The starting design is a nanobody of 123 residues, modelled against a largely helical face of its target, a DUF2564 family protein.

Target sequence: MGSHVNDFEEVKFRVETAQKMVGSATITMDPESLEHATNAVESARSQLEIMKSVATDLDEPFLINEEKKLSQCEHQLHEAKH

Starting nanobody: EVQLVESGGGLVQPGRSLTLSCAASGFIFSKYSMGWYRQAPGKQRELVAAIFDDSTFYADSVKGRFTISRDNAKNSIYLQMNSLRPEDTALYYCAIEDFGPPDGFSPDGVDYWGQGTQVTVSS

The predicted pose of the binder on its target:
């Protein structure tokens, strides 16, 4: 059954993927890599917000940590594009 | 041009194992999230497993039974399917994710599909 554990794993996967794609895109700086990283960050953001909407107090430390990671990705992409 | 070629499907008895392979070409393999989707008769296409680098995700229905893996040297991903059940019967597709729509793993967020390989689990 769809559980908080599986929802955490999806958010974790998407945030980890976003971090890796942003890391790669900031090294290569090519338009295609920046586009892929942007899509990955947006996808991770969407899933994180969904998880926040159904979260309990026990989920809060995980969500705070993932929010910090994703916000850093968003900032890095913004700076790479400017 | 991008090509995805699936193989390894077949007809097997319940409880047995299969390994699916997807050979990819025409793109920088390490830059993309890849996955396996499946479509059973009368159902919508659904995610089975996804992989990027060493990060993986599995649908609840296959967790603990299926394993996705990636070999960058061969530009390939694999799906090891153990303890197969009749409900695993489906056409299995290799896919490249560009994370289009933000609403989770959706077929609409897939950039490229393979042609599919049929897995049938029956007595």
């Amino acid at each position: 059954m769809g559980s908080h554990v599986n929802d955490f794993e999806e958010v974790k996967f998407r945030v980890e993927t976003a971090q890796k794609m942003v890391g790669s895109a900031t090294i290569t700086m090519d338009p295609e890599s920046l586009e892929h990283a942007t899509n990955a960050v947006e996808s991770a953001r969407s899933q994180l917000e969904i998880m926040k909407s159904v979260a309990t107090d026990l989920d809060e430390p995980f969500l705070i940590n993932e929010e910090k990671k994703l916000s850093q990705c968003e900032h890095q992409l913004h700076e790479a594009k400017h | 041009e991008v090509q995805l070629v699936e193989s390894g499907g077949g007809l097997v008895q319940p409880g047995r194992s299969l390994t699916l392979s997807c050979a990819a070409s025409g793109f920088i393999f390490s830059k993309y999230s890849m996955g396996w989707y499946r479509q059973a008769p009368g159902k919508q296409r659904e995610l089975v497993a996804a992989i990027f680098d060493d990060s993986t995700f599995y649908a609840d229905s296959v967790k603990g039974r299926f394993t996705i893996s990636r070999d960058n040297a061969k530009n390939s991903i694999y799906l090891q399917m153990n303890s197969l059940r009749p409900e695993d019967t489906a056409l299995y597709y290799c896919a490249i994710e560009d994370f289009g729509p933000p609403d989770g793993f959706s077929p609409d967020g897939v950039d490229y599909w393979g042609q599919g390989t049929q897995v049938t689990v029956s007595s």

Residues are numbered sequentially along each chain, not by an antibody scheme. Every complex here is a computed model, and every binding outcome is a prediction, not a measurement.

The nanobody's CDR2 loop gathers A50, F52, S55 and F57 around the target's F13, while its D53 and D54 form salt bridges with the target's K20. In CDR3, F99 lies against target residues T17, M21, A40 and S43, and the binder's F105 covers the target's E10, F13 and R14. CDR1 adds polar contacts through K31 and Y32. Each round mutates the best design so far and is compared with it.

## Round 1: F57L

Which direction does binding move with F57L in CDR2? Upward, in the prediction, and the mutation is carried forward.

Phenylalanine rests against the target's N6, E9, E10 and F13; leucine exchanges N6 for V5 and keeps the others. In the binder's framework, E46 gains a hydrogen bond to target S3, and D60 trades its contact with target N6 for a backbone hydrogen bond to H4. The binder's F52 loses touch with target F13. The smaller side chain may let the target's N-terminal stretch settle closer to the framework.

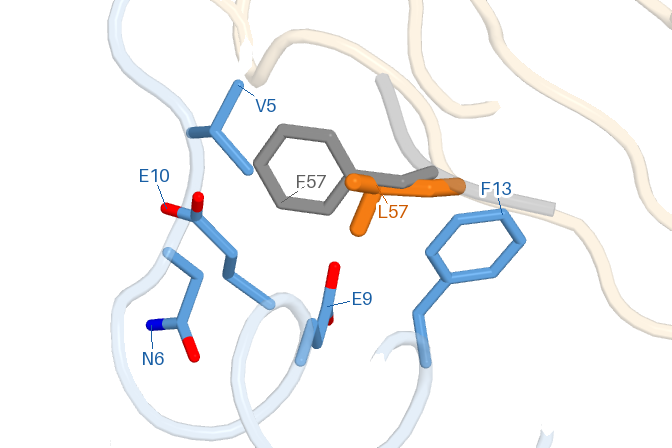
F57L is shown with the old side chain in gray, the new in orange, and target residues V5, N6, E9, E10 and F13 in blue. The close-ups each come from a single predicted structure, whose polar contacts are dashed; the discussion ignores those that don't recur across predictions.

## Round 2: F99M and P101D

Do F99M and P101D, both in CDR3, hurt or help binding? They are predicted to help, and both stay.

Methionine 99 keeps the ring's contacts with target F13 and T17, gives up M21, A40 and S43, and meets R14, adding a backbone hydrogen bond to it. Proline 101 had no lasting contact, whereas the aspartate's backbone bonds to target R14 and S43. The binder's P102 gains a backbone bond to target Q47, although Y32 loses its bond to target H36 and F105 leaves target R14. The loop seems to present its backbone better, but neither mutation can take the credit alone.

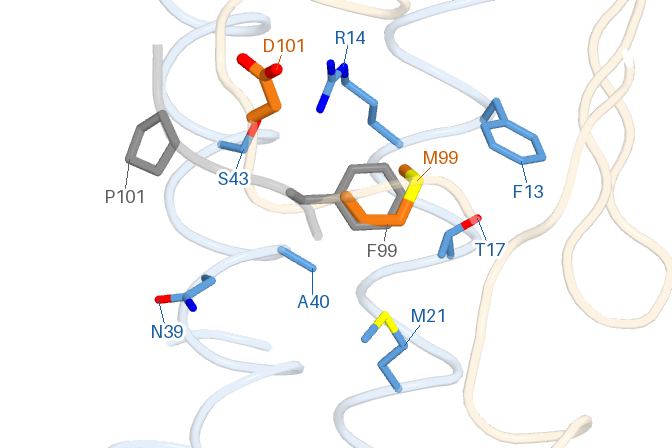
F99M and P101D appear among target residues including F13, R14, T17 and S43.

## Round 3: S33A, E97L and G104A

Which binds more strongly, the variant with S33A, E97L and G104A or the best design so far? The variant appears stronger in the model and becomes the new best.

In CDR1, position 33 loses a faint contact with target F13. In CDR3, position 97 has no steady partner before or after, and alanine 104 grazes only target R14, where glycine also brushed E10 and Q47. The binder's P102 gains a backbone bond to target R14, while K31 loses its salt bridge to target D30. These contacts explain little; the mutations may together favor a suitable loop shape.

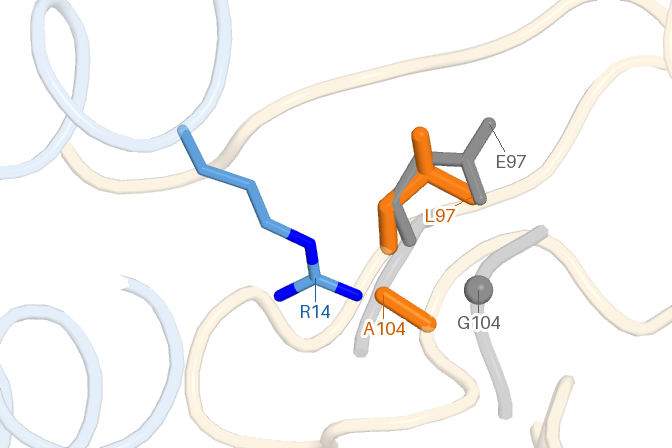
G104A and E97L are shown with target R14, the old binder laid onto the new pose.

## Round 4: A50M

Is the A50M variant a tighter or a looser binder? Looser, by prediction, so alanine stays.

Either residue at this CDR2 position sits against target F13, and the binder's D60 even gains contact with target H4. No lost contact accounts for the decline. Perhaps alanine already fills the space beside the ring and methionine crowds it.

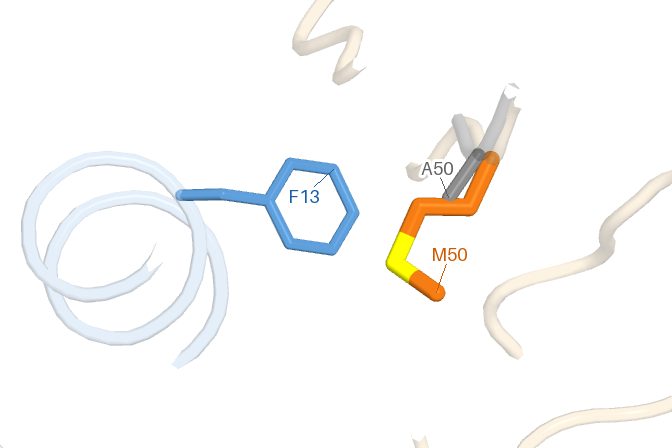
A50M is shown beside target F13.

## Round 5: M99S

Where does M99S take binding? Sharply downward in the prediction, and methionine is retained.

Methionine lies across target F13, R14 and T17, while serine meets only A40. The binder's K31 regains its salt bridge to target D30, but backbone bonds from D101 to target R14 and from P102 to target Q47 disappear. A short polar side chain probably cannot cover this patch or brace the rest of CDR3.

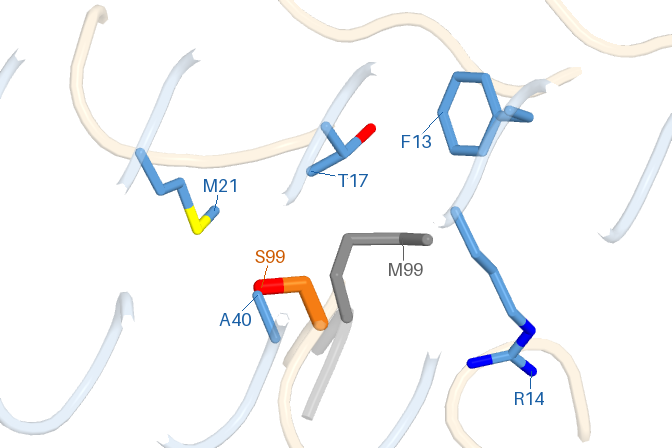
M99S appears with target F13, R14, T17, M21 and A40.

## Round 6: I51F and L57V

Does pairing I51F with L57V in CDR2 help or hurt? It hurts predicted binding badly, and both are dropped.

Isoleucine 51 only skims target F13, whereas leucine 57 contacts V5, E9, E10 and F13. The variant cannot be placed reliably on the target, so its contacts are unknown. Added bulk at 51, shorter reach at 57, or both could be responsible.

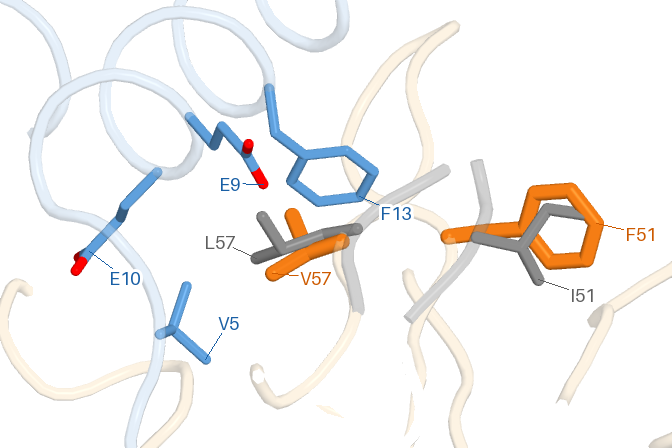
L57V and I51F are laid onto the earlier design's pose, near target V5, E9, E10 and F13.

## Round 7: I51W

How does I51W rank against the best design so far? The existing design is predicted to bind far more strongly and keeps its place.

Here a single mutation leaves the binding arrangement uncertain. Since isoleucine hardly reaches target F13, the likelier trouble is within the nanobody, where a large, rigid ring could distort CDR2.

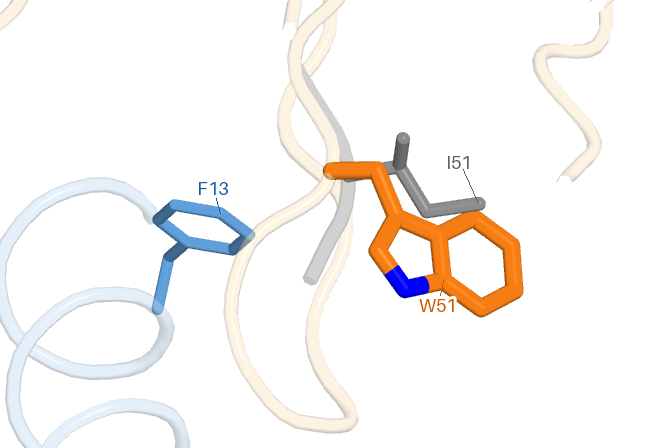
I51W is laid onto the earlier design's pose beside target F13.

## Round 8: D54T and F105P

With D54T and F105P, is the binder tighter or looser? Neither; predicted affinity is about the same, and the pair is not kept.

In CDR2, threonine 54 replaces the salt bridge to target K20 with a hydrogen bond. In CDR3, proline 105 keeps target E10 but loses F13, while the neighboring A104 gains a backbone bond to target R14. The new bonds may offset the losses, or the lost contacts may matter little.

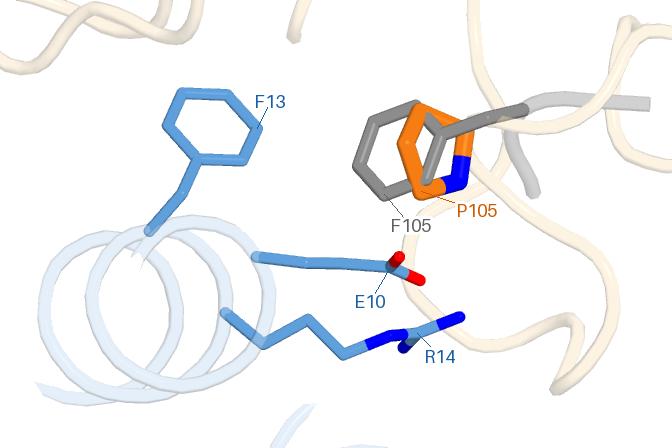
F105P is shown with target E10, F13 and R14.

## Round 9: G100H and D103Q

Which way does binding go with G100H and D103Q in CDR3? Downward, as computed, so neither is adopted.

Glycine 100 lightly brushes target N39, A40 and S43, and histidine presses against N39. Position 103 grazes target R14 either way. The binder gains contacts through K31, Y32 and M99, yet P102 loses its backbone bond to target R14. A side chain at 100 may displace the loop, though D103Q could also contribute.

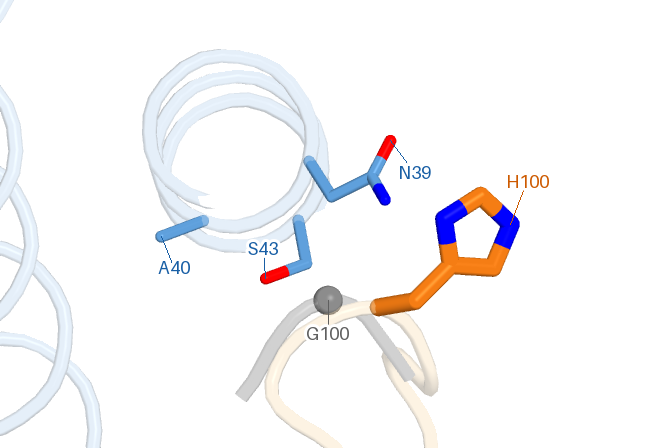
G100H appears beside target N39, A40 and S43.

## Round 10: I51S, L57Q and D101Y

Do I51S, L57Q and D101Y together hurt or help? They hurt greatly in the prediction and are discarded.

Before the change, the binder's I51 skims target F13, L57 covers the patch around it, and the D101 backbone bonds to target R14 and S43. Afterward, no dependable complex emerges. Making hydrophobic CDR2 positions polar could be costly, as could a bulky ring in CDR3, but the effects cannot be separated.

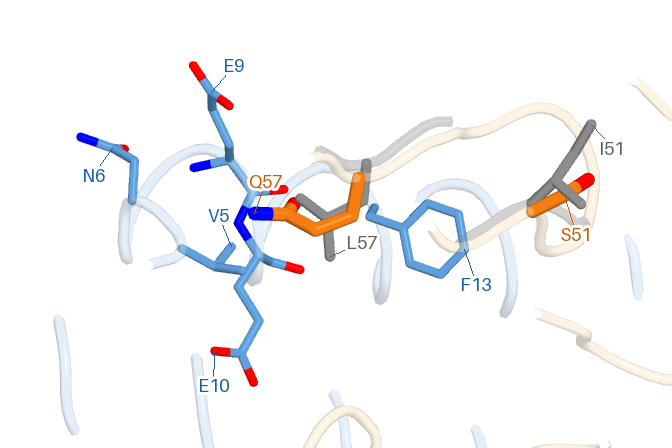
L57Q and I51S are laid onto the earlier design's pose, with target V5, N6, E9, E10 and F13.

## Round 11: T56L

Which is the stronger binder, T56L or the best design so far? Neither; they look equivalent in the model, and threonine remains.

Both side chains make only glancing contact with target F13. This CDR2 position apparently offers a more hydrophobic residue little to bury against.

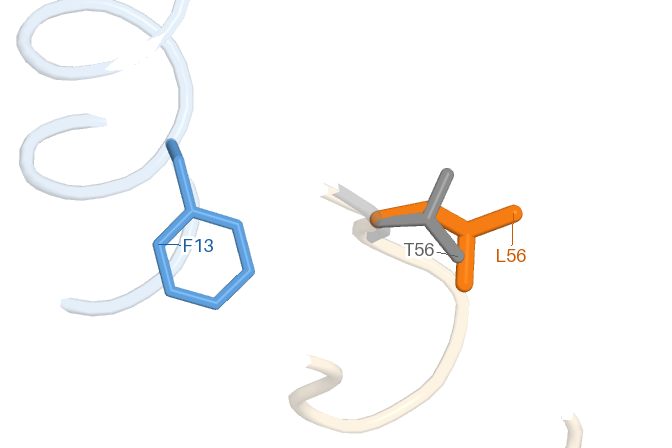
T56L is shown near target F13.

## Round 12: K31Q and Y58L

Do K31Q and Y58L make a tighter or a looser binder? Expected affinity roughly matches the best design so far, which stands.

In CDR1, lysine's hydrogen bond to target S33 fades to a slight touch with glutamine. In CDR2, tyrosine's faint contacts with target V5 and E9 vanish with leucine. Both positions seem peripheral.

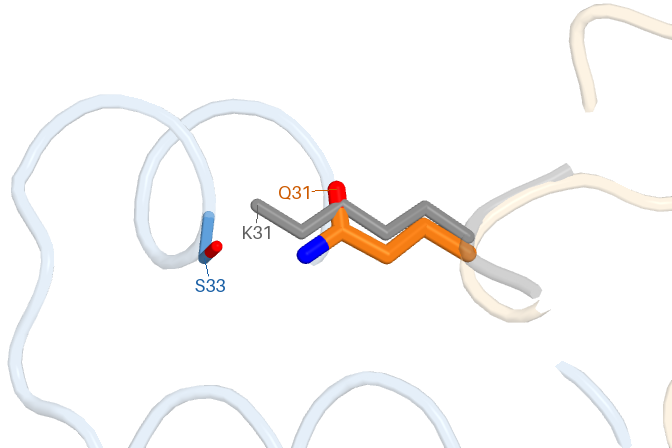
K31Q is shown beside target S33.

## Round 13: D53Y

In which direction does D53Y move binding? Nowhere; the prediction stays about flat, and aspartate is retained.

Tyrosine still leans against target K20 but cannot form aspartate's salt bridge. The binder's D54 also pairs with that lysine, which may make the charge at 53 dispensable.

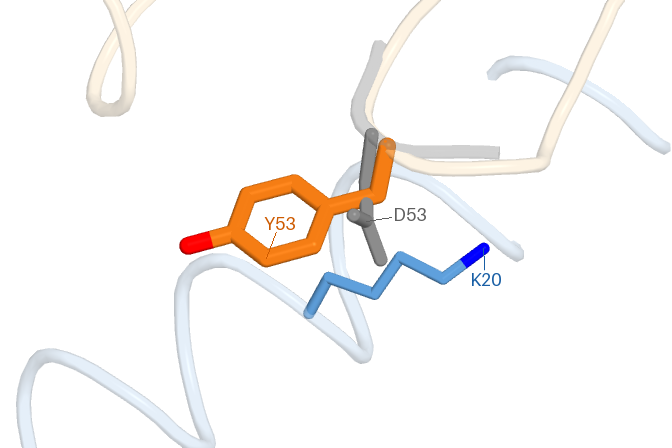
D53Y appears next to target K20.

## Round 14: I51R

Does I51R help or hurt? Neither, according to the model, so isoleucine stays.

Arginine, like isoleucine, scarcely meets target F13. Set beside tryptophan's result, this suggests that shape matters more here than size alone: a flexible chain may bend toward solvent where a rigid ring cannot.

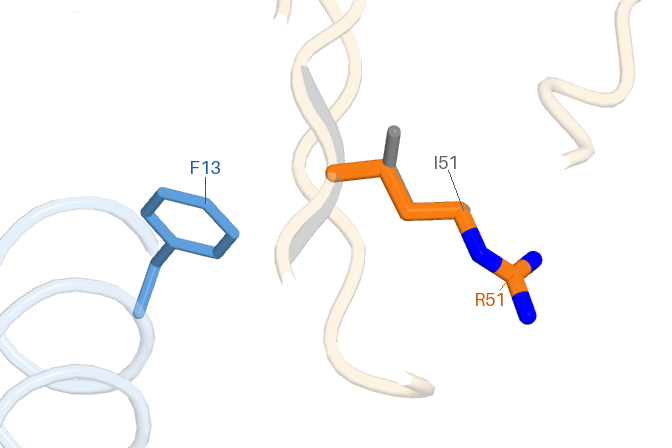
I51R is shown near target F13.

## Round 15: G100R and D101G

Which binds more strongly, the G100R and D101G variant or the best design so far? The prediction favors the existing design, so both mutations are left behind.

Arginine 100 rests on target N39, as histidine did. Glycine 101 preserves the bonds to target R14 and S43, which need only a backbone. The binder's K31 regains its salt bridge to target D30, but P102 loses its bond to target Q47. Added bulk at 100 or added flexibility at 101 might unsettle CDR3.

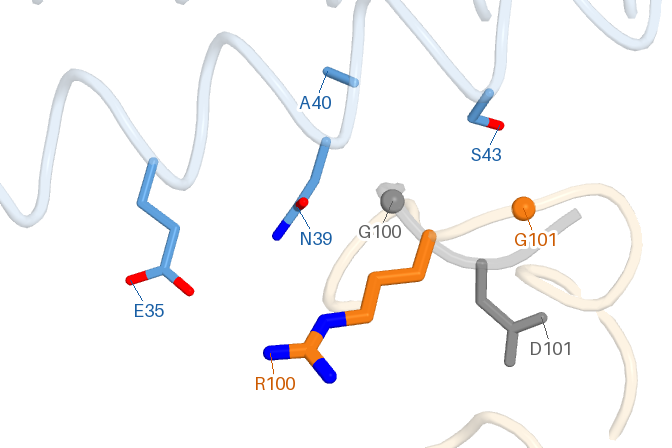
D101G and G100R appear with target E35, N39, A40 and S43.

## Round 16: K31H and G100Y

Is binding tighter or looser with K31H and G100Y? It is predicted to be much looser, and neither is kept.

Histidine 31 loses the hydrogen bond to target S33, merely brushing it and M21. Tyrosine 100 makes fuller contact than glycine, lying against target H36 and N39 and hydrogen bonding to H36 and, through its backbone, S43. The contacts do not explain so large a drop. Glycine may permit a backbone shape the loop needs, although each replacement has come with another mutation.

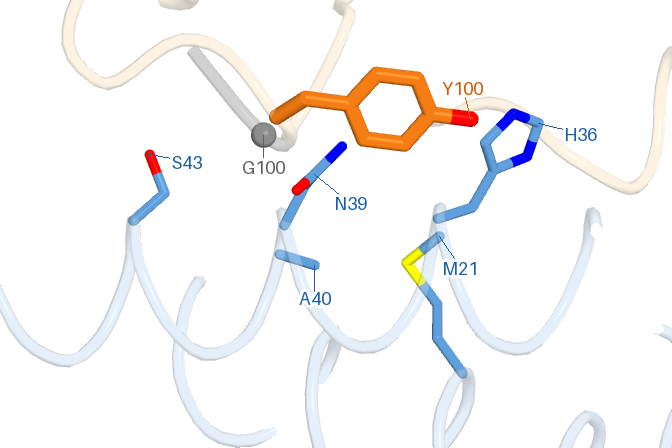
G100Y is shown among target M21, H36, N39, A40 and S43.

## Round 17: Y58V

Does binding rise or fall with Y58V? It holds about level in the prediction, and tyrosine remains.

Tyrosine grazes target V5 and E9, valine only E9, and the binder's D60 picks up contact with target H4. As with leucine here, removing the ring seems to cost little.

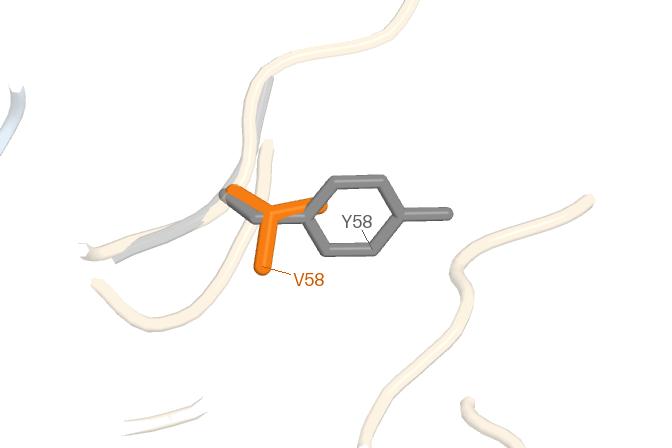
Y58V is shown with no target residue close enough to draw.

## Round 18: D53K, M99Y and P102L

Do D53K, M99Y and P102L help or hurt? They severely hurt predicted binding and are set aside.

The variant has no trustworthy placement, so only the old contacts offer clues. Lysine 53 puts a positive charge where aspartate paired with target K20. Tyrosine 99 replaces a flexible chain fitted against target F13, R14 and T17, and leucine 102 removes a proline whose backbone bonded to target R14 and Q47. Any of these could contribute.

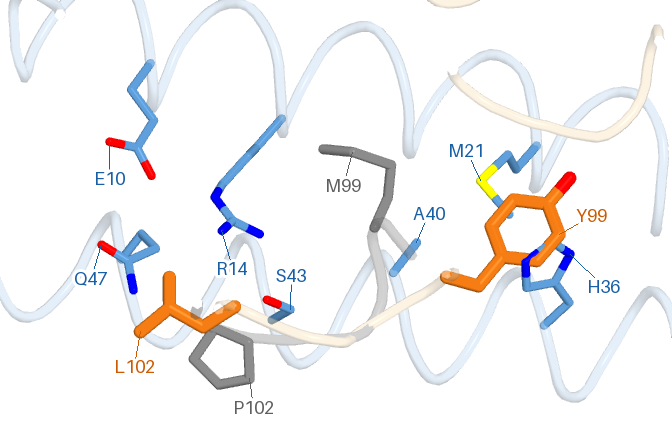
M99Y and P102L are laid onto the earlier design's pose, with target residues including R14, M21, S43 and Q47.

## Round 19: S55V

How does S55V compare with the best design so far? The two are predicted to bind about equally, and serine stays.

Serine, in CDR2, touches target F13 and E16 and hydrogen bonds to E16 and K20. Valine lies against the same residues without those bonds, and the binder's K31 recovers its salt bridge to target D30. Nonpolar contact may make up for the missing hydroxyl.

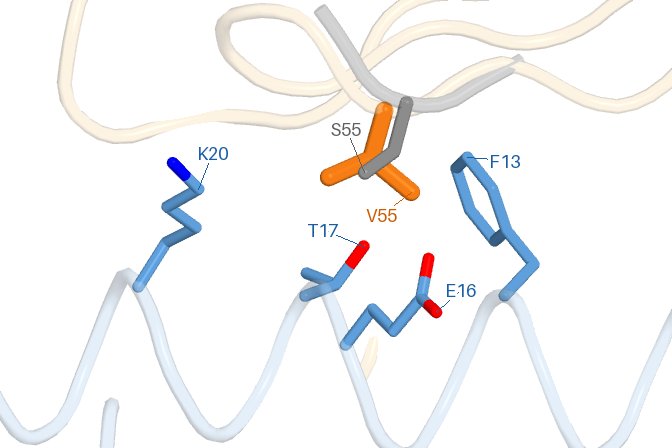
S55V appears with target F13, E16, T17 and K20.

## What this target asks of a binder

The best design overall comes from round 3. It carries S33A, F57L, E97L, F99M, P101D and G104A, has a confidently modelled interface, and is predicted to bind far better than the start.

Final nanobody: EVQLVESGGGLVQPGRSLTLSCAASGFIFSKYAMGWYRQAPGKQRELVAAIFDDSTLYADSVKGRFTISRDNAKNSIYLQMNSLRPEDTALYYCAILDMGDPDAFSPDGVDYWGQGTQVTVSS

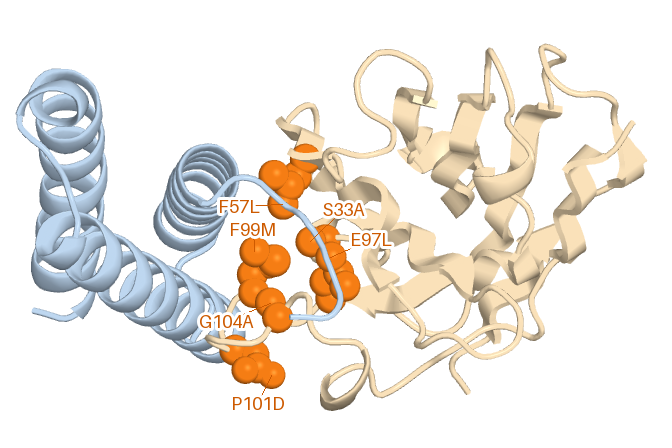
The whole final complex shows the target in pale blue, the binder in pale orange, and side chains that differ from the start as orange spheres.

The predictions favor hydrophobic side chains of modest size around the target's F13: alanine at binder position 50, leucine at 57 and methionine at 99, alongside the unchanged F52. They also favor a CDR3 whose backbone at 101 and 102 can hydrogen bond to target R14, S43 and Q47. G100, D101 and P102 suit that arrangement, though the evidence comes only from combined mutations.

The binder's D53, D54 and S55 surround target K20, but each can be replaced by an uncharged residue with little predicted change. Positions 56 and 58 are similarly tolerant of the substitutions tried.

The predictions argue against methionine at 50, tryptophan at 51 and serine at 99, and less directly against large side chains at 100. Extra contacts alone are a poor guide: the favored binder fits closely around the target's F13 and keeps its CDR3 backbone within reach of the target's R14.